The target was macrophage migration inhibitory factor (MIF) from Eubacteriales.

Target sequence: MPRITVKTNVFLNREKKYRMTLEFKEAIELIPCEKASFVMADFEDEAFMLFGDEAASDPCAAIEVAVIQDAIDKYDKEIFVQVLARMTETVMKYTQIPEDRIFAYYRNSPLWTYKRQDIIGTLVHV

Starting minibinder: GQTPMAIEKQAKYGITEEQYDEALIRALTLLVQNPDYKSMSSDEKDALSYALMDDIMREQQAANQ

Co-folded model of the target and the binder:
């Protein structure tokens, strides 16, 4: 059950957020144990961000994908790299931020609940 | 997949999905050039961006004819 957070200093209208979420869902489908229907995406746009020596107004973004630990341990690392690459392309498309000003990374979660239940042991074959 | 707005606007203006995406992206460029941009609220920016998209899509419609 992935949670995707985009933080950027660029303004995103709501339509862009909807369109980006659809593309993020497609990228998540590359991970065998993840389902697009469980994607939760949130956007923190127009954020105050500093990157390198540049002014806070210079465009940049960070993409965080929270996933369960078992998924990362079970499948080929290249699948997970490809997912982040597609999400980076989506952000570049809708923001025009240069690739070298976008970070994308996973946040591994060893314990995850949904409907007040521990879901780590039950998500292997969704 | 496409958003409901994308489907509606493509049909309304007789434009392709690529033209819709172009309008969505170009609207930001025009929005930031507005003299009042820095003083606008997020809601005001959102509303103006949709109006700018419609202007662009009308131009695309005319160019397709």
């Amino acid at each position: 059950m992935p949670r995707i957070t985009v933080k950027t200093n660029v303004f995103l209208n709501r339509e862009k957020k909807y369109r980006m979420t659809l593309e993020f869902k497609e990228a998540i489908e590359l991970i065998p144990c993840e389902k697009a229907s469980f994607v939760m995406a949130d956007f923190e746009d127009e954020a105050f961000m500093l990157f390198g020596d540049e002014a806070a107004s210079d465009p940049c973004a960070a993409i965080e994908v929270a996933v369960i630990q078992d998924a990362i341990d079970k499948y080929d690392k290249e699948i997970f790299v490809q997912v982040l690459a597609r999400m980076t392309e989506t952000v570049m498309k809708y923001t025009q931020i240069p690739e070298d000003r976008i970070f994308a990374y996973y946040r591994n979660s060893p314990l995850w609940t949904y409907k007040r239940q521990d879901i780590i042991g039950t998500l292997v074959h969704v | 997949g496409q958003t409901p707005m994308a489907i509606e606007k493509q049909a309304k203006y007789g434009i392709t999905e690529e033209q819709y995406d172009e309008a969505l992206i170009r609207a930001l460029t025009l929005l930031v050039q507005n003299p009042d941009y820095k003083s606008m609220s997020s809601d005001e920016k959102d509303a103006l961006s949709y109006a700018l998209m419609d202007d662009i899509m009308r131009e695309q419609q005319a160019a397709n004819q």

All structures and outcomes here were computed, and none was confirmed by experiment.

## Mutant 1: D21E and L48K

In the binder, Asp21 on helix 2 formed salt bridges with MIF's Arg19 and Lys93, while Leu48 on helix 3 had no stable target contact. Substituting both gave a predicted gain, and this mutant became the current lead.

Glu21 kept both bridges and added a hydrogen bond to MIF's Tyr94, despite approaching the target's like-charged Glu23. Lys48 found no partner. Glutamate's longer reach was the likelier cause, but neither substitution was tested alone.

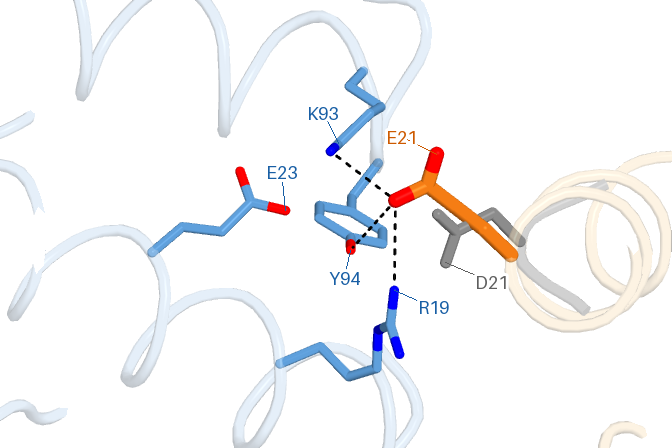
D21E beside MIF's Arg19, Glu23, Lys93 and Tyr94, with the old side chain gray, the new one orange and target residues blue. Dashes in these pictures mark polar contacts in a single prediction; only those that persist from model to model count as bonds in the text.

## Mutant 2: Y37W

Tyr37, in a binder loop, only grazed MIF's Phe11. With tryptophan there, the design ranked level with the current lead and was set aside.

Trp37 made no lasting contact, and binder Ser42 lost its hydrogen bond to MIF's Glu46. The position seemed too peripheral to use a larger ring.

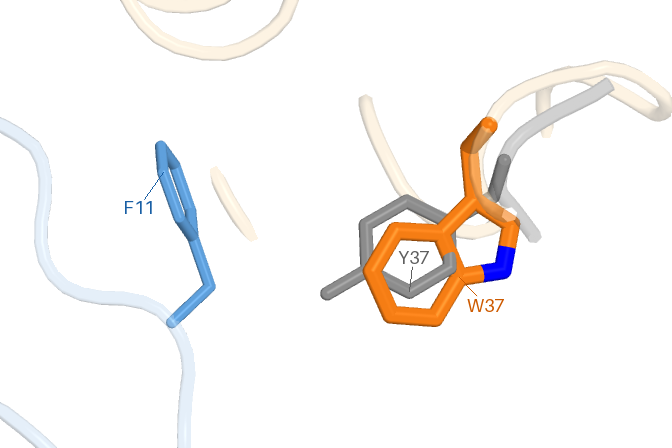
Y37W with MIF's Phe11.

## Mutant 3: T3Q

Thr3, in the binder's N-terminal loop, hydrogen-bonded to MIF's Glu15 and nestled against that residue, Tyr18 and Arg19. Glutamine was predicted to impair binding severely and was dropped.

Gln3 retained only the Tyr18 contact, and the backbone of binder Gly1 lost a hydrogen bond to MIF's Glu26. Compact threonine probably combined packing and hydrogen bonding in a way the longer, flexible glutamine could not.

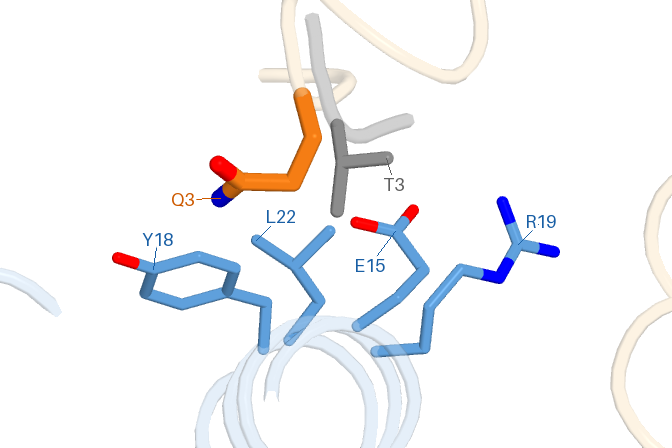
T3Q among MIF's Glu15, Tyr18, Arg19 and Leu22.

## Mutant 4: D43E

Asp43 on binder helix 3 had no consistent partner on MIF. Lengthening it to glutamate left predicted binding essentially unchanged, so the current lead stood. Glu43 was equally unengaged, which likely explained the result.

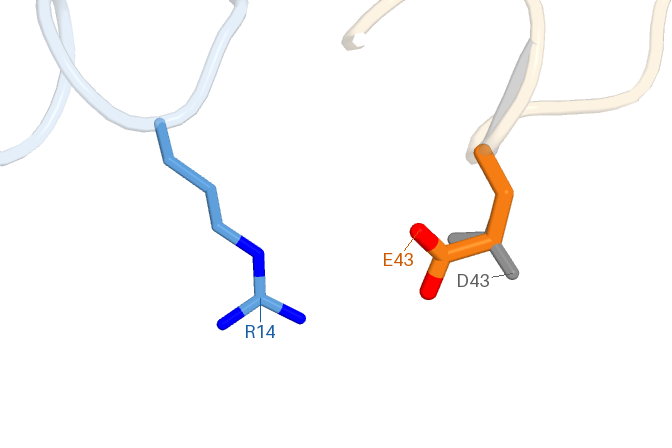
D43E with MIF's Arg14.

## Mutant 5: L28F

Leu28 on binder helix 2 rested against MIF's Phe11. The phenylalanine mutant ranked about the same and was not kept.

Phe28 touched MIF's Val10 as well as Phe11. Elsewhere, binder Asp46 gained a salt bridge to MIF's Arg14, while binder Gly1 lost its bond to MIF's Glu26. These changes apparently brought no net benefit.

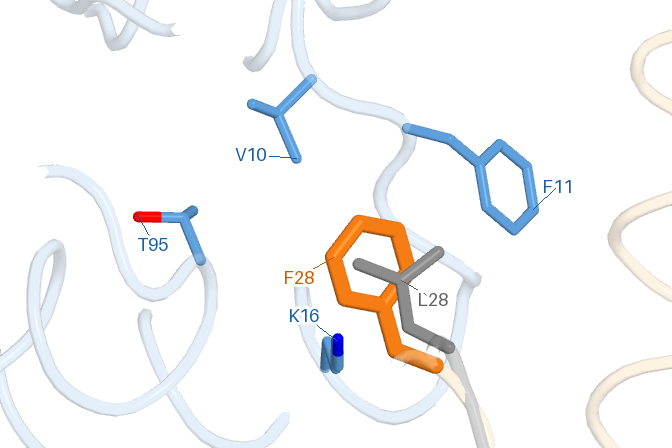
L28F near MIF's Val10, Phe11, Lys16 and Thr95.

## Mutant 6: L24Y

Leu24 on binder helix 2 sat among MIF's Glu15, Lys16, Arg19 and Tyr94. Tyrosine brought a large predicted loss, and leucine stayed.

Tyr24 touched only MIF's Asn13 and Lys16. Other contacts shifted too: binder Glu21 traded its salt bridge with MIF's Lys93 for one with Lys16, and binder Tyr20 came off MIF's Arg19. The ring was probably too bulky for the site and displaced its neighbours.

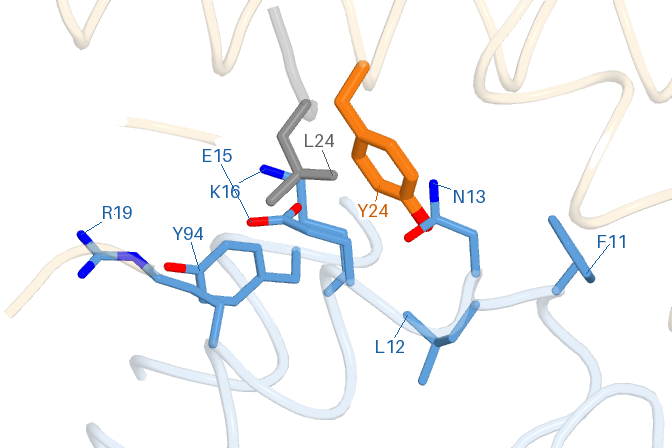
L24Y amid MIF residues including Asn13, Glu15, Lys16, Arg19 and Tyr94.

## Mutant 7: M5K and Y50K

Met5 on binder helix 1 leaned on MIF's Glu15. Tyr50 on helix 3 lay against MIF's Asn13 and Glu15 and hydrogen-bonded to the latter's backbone. With lysine at both positions, the mutant ranked far lower and was discarded.

The binder could not be placed reliably, so no new contacts could be read. Losing nonpolar packing around Glu15 may have outweighed any charge attraction, but the two substitutions' effects could not be separated.

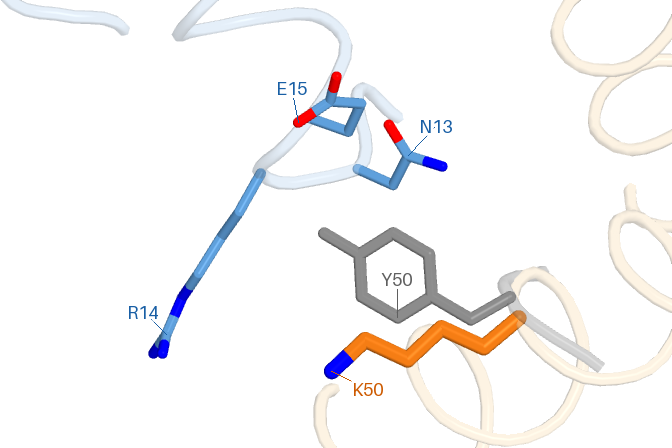
Y50K, laid onto the earlier design's pose, with MIF's Asn13, Arg14 and Glu15.

## Mutant 8: Y50F

This substitution removed the hydroxyl through which binder Tyr50 bonded to the backbone of MIF's Glu15. Predicted binding held steady, and the current lead was retained.

Phe50 still covered MIF's Asn13 and Glu15, while binder Asp46 gained packing and a salt bridge with MIF's Arg14. The ring seemed to matter more than the hydroxyl, although those new contacts may have compensated.

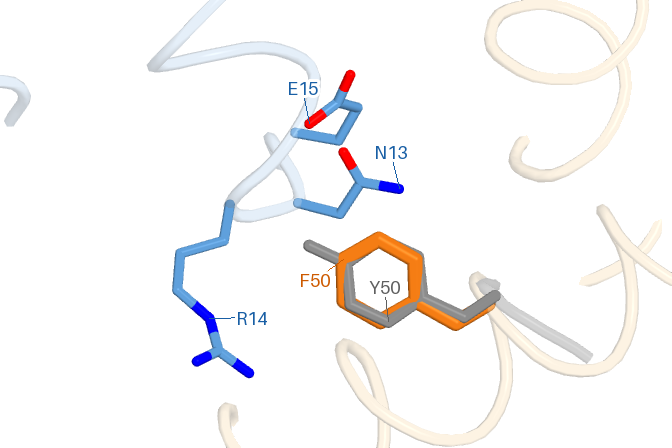
Y50F beside MIF's Asn13, Arg14 and Glu15.

## Mutant 9: D46E

Asp46 on binder helix 3 hydrogen-bonded to the backbone of MIF's Arg14. Glutamate was predicted to improve binding, and D46E joined D21E and L48K in the current lead.

The binder's Glu46 preserved that bond and also lay against MIF's Asn13 and Arg14. Its extra methylene plausibly added contact surface while leaving the carboxylate well placed.

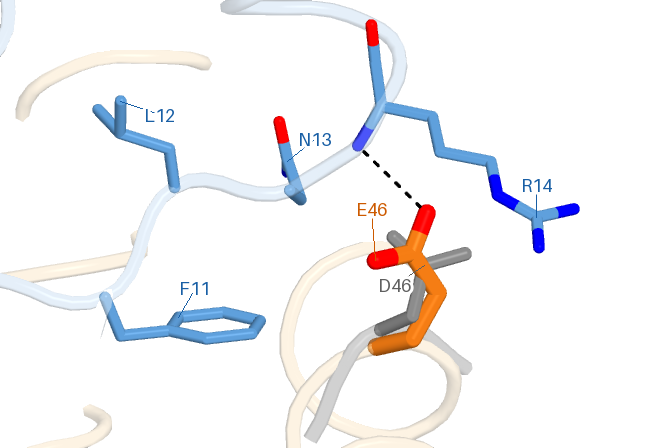
D46E alongside MIF's Phe11, Leu12, Asn13 and Arg14.

## Mutant 10: E21D and Y50F

Binder Glu21 bridged MIF's Arg19 and Lys93 and hydrogen-bonded to its Tyr94, while binder Tyr50 bonded to the target backbone at Arg14 and Glu15. Together, the substitutions were predicted to diminish binding, and neither was adopted.

The salt bridges and ring packing survived, but those hydrogen bonds vanished. Binder Glu46 gained a salt bridge to MIF's Arg14. Because Y50F alone had been neutral, shortening residue 21 was the more probable cause, though that earlier comparison preceded D46E.

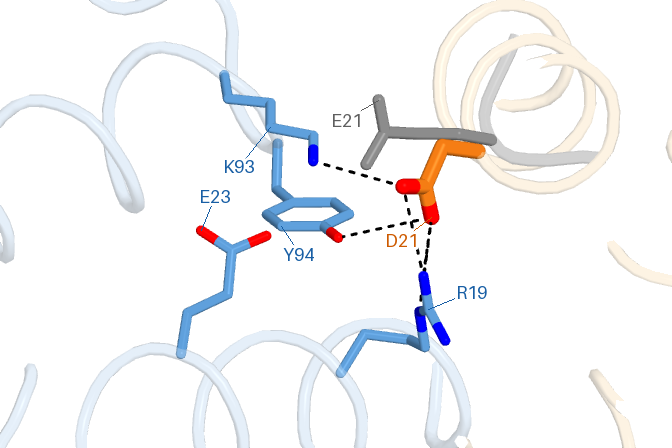
E21D with MIF's Arg19, Glu23, Lys93 and Tyr94.

## Mutant 11: L28G

In the current lead, Leu28 only brushed MIF's Val10, Phe11, Lys16 and Tyr94. The glycine mutant ranked higher and was carried forward.

Gly28 made just a glancing contact with MIF's Lys16, and binder Lys45 stopped packing against MIF's Glu46. The contacts did not explain the gain. Glycine usually destabilizes helices, but removing the side chain may have let helix 2 settle better against the target.

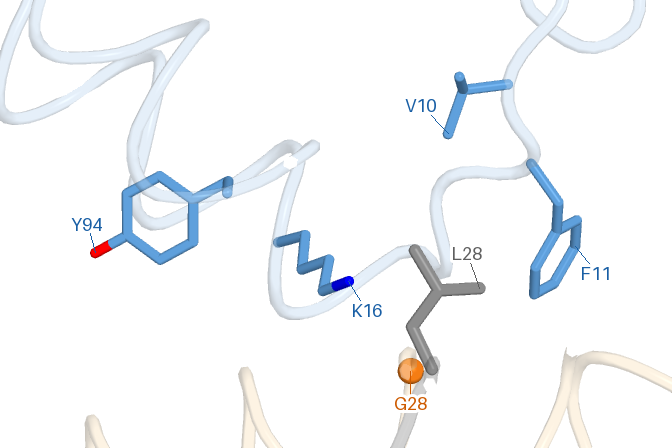
L28G near MIF's Val10, Phe11, Lys16 and Tyr94.

## Mutant 12: G28W

Binder Gly28, which scarcely reached MIF's Lys16, was replaced by tryptophan. A predicted loss followed, so glycine remained.

Trp28 met MIF's Val10 and Gln96, but binder Leu24 and Ile25 both lost their packing against MIF's Tyr94. The indole probably propped helix 2 away from that residue.

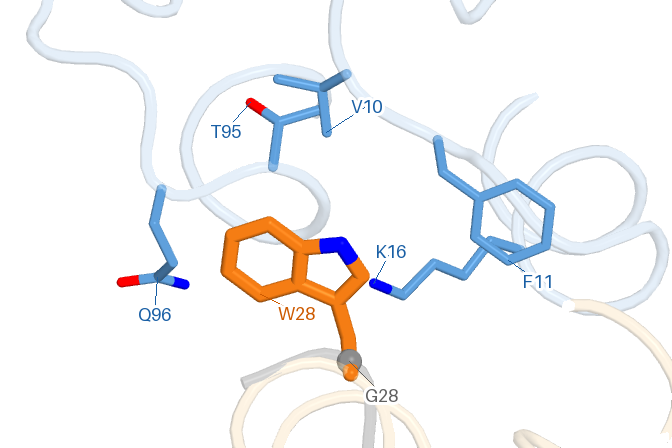
G28W with MIF's Val10, Phe11, Lys16, Thr95 and Gln96.

## Mutant 13: Y50Q

Binder Tyr50 covered MIF's Asn13 and Glu15 and bonded to the adjoining backbone. Glutamine was predicted to impair binding and was not retained.

Gln50 held no persistent contact with MIF. Since phenylalanine had been tolerated, the missing aromatic ring was the likely reason.

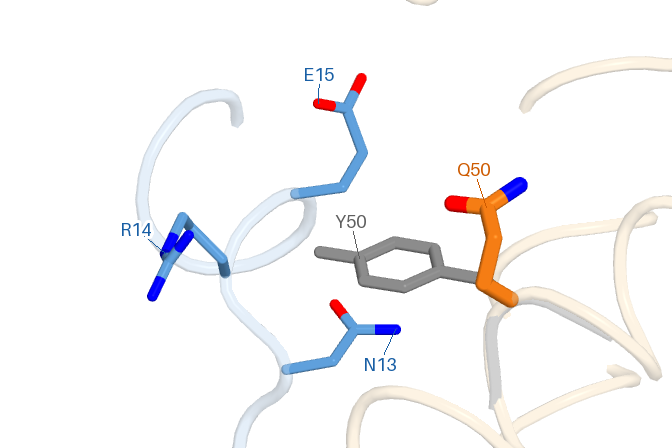
Y50Q beside MIF's Asn13, Arg14 and Glu15.

## Mutant 14: Q2I

Gln2, in the binder's N-terminal loop, skimmed MIF's Leu22. Isoleucine made no appreciable difference to the ranking, leaving the current lead in place. Ile2 touched Leu22 just as lightly, so its hydrophobic surface presumably stayed exposed.

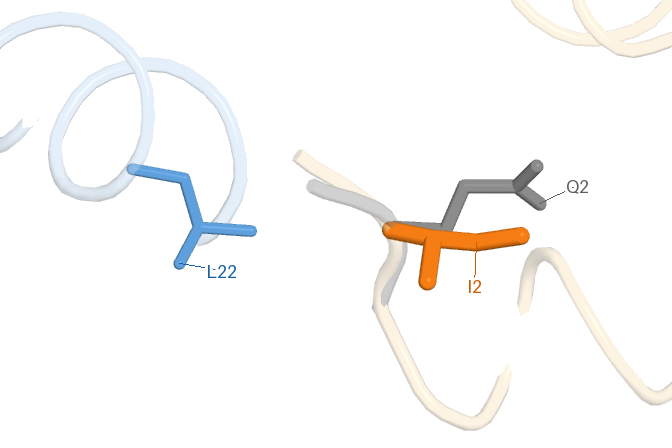
Q2I with MIF's Leu22.

## Mutant 15: S42Y

Ser42 on binder helix 3 hydrogen-bonded to MIF's Glu46. The predicted effect of tyrosine was neutral, and serine was kept.

Tyr42 lay against MIF's Phe11, Asp45 and Glu46, and hydrogen-bonded to its Lys17, Asp45 and Leu12 backbone. These added contacts did not explain the flat result, though stripping water from charged groups may have offset them.

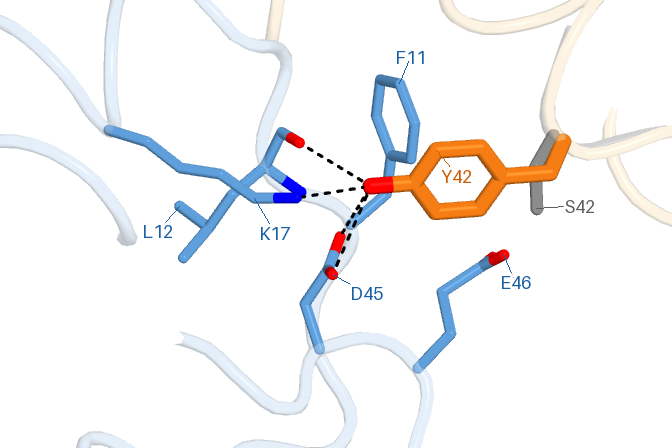
S42Y among MIF's Phe11, Leu12, Lys17, Asp45 and Glu46.

## Mutant 16: T3W

Binder Thr3 still fitted against MIF's Glu15, Tyr18 and Arg19, with a hydrogen bond to Glu15. The tryptophan mutant ranked lower and was set aside.

Trp3 kept the Glu15 and Tyr18 contacts, and the binder backbone gained hydrogen bonds to Tyr18. However, the Arg19 contact disappeared, and binder Met5 came off Glu15. As with glutamine, a larger side chain apparently could not reproduce threonine's fit.

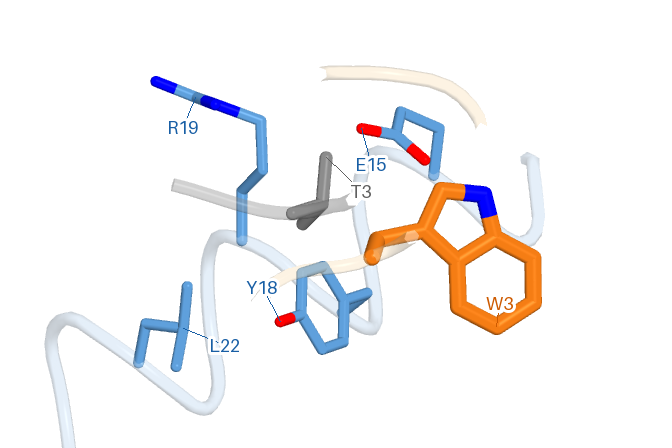
T3W with MIF's Glu15, Tyr18, Arg19 and Leu22.

## The final design

Mutant 11 was the best overall. It carried D21E, L28G, D46E and L48K and ranked far higher than the starting design, with a confidently predicted interface.

Final sequence: GQTPMAIEKQAKYGITEEQYEEALIRAGTLLVQNPDYKSMSSDEKEAKSYALMDDIMREQQAANQ

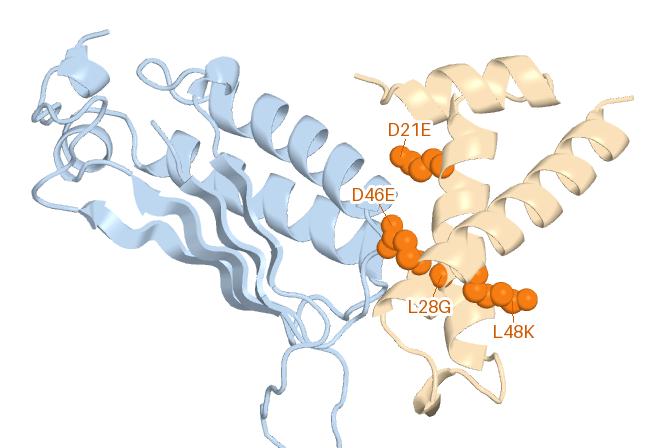
The final complex, with MIF pale blue, the binder pale orange and side chains that differ from the start as orange spheres.

## What the predictions favored

The modelled interface centred on the MIF helix bearing Glu15 and Arg19. Binder Thr3, Met5, Tyr20, Leu24 and Tyr50 surrounded Glu15, while binder Glu17 and Glu21 paired with Arg19. On the flanks, binder Ile25 met MIF's Lys93 and Tyr94, and binder Leu31 and Lys45 covered its Phe11.

On the binder, the predictions favored compact threonine at position 3, aliphatic leucine at 24, glycine at 28 and an aromatic ring at 50. Glutamate outranked aspartate at 46, and probably at 21, where it reached MIF's Tyr94.

They disfavored larger residues at 3, tyrosine at 24, tryptophan at 28, glutamine at 50, and lysines at 5 and 50 together. The substitutions tried at 2, 37, 42 and 43 offered no advantage. Preserving the packing around MIF's Glu15, Arg19 and Tyr94 appeared to matter more than adding contacts at the edges.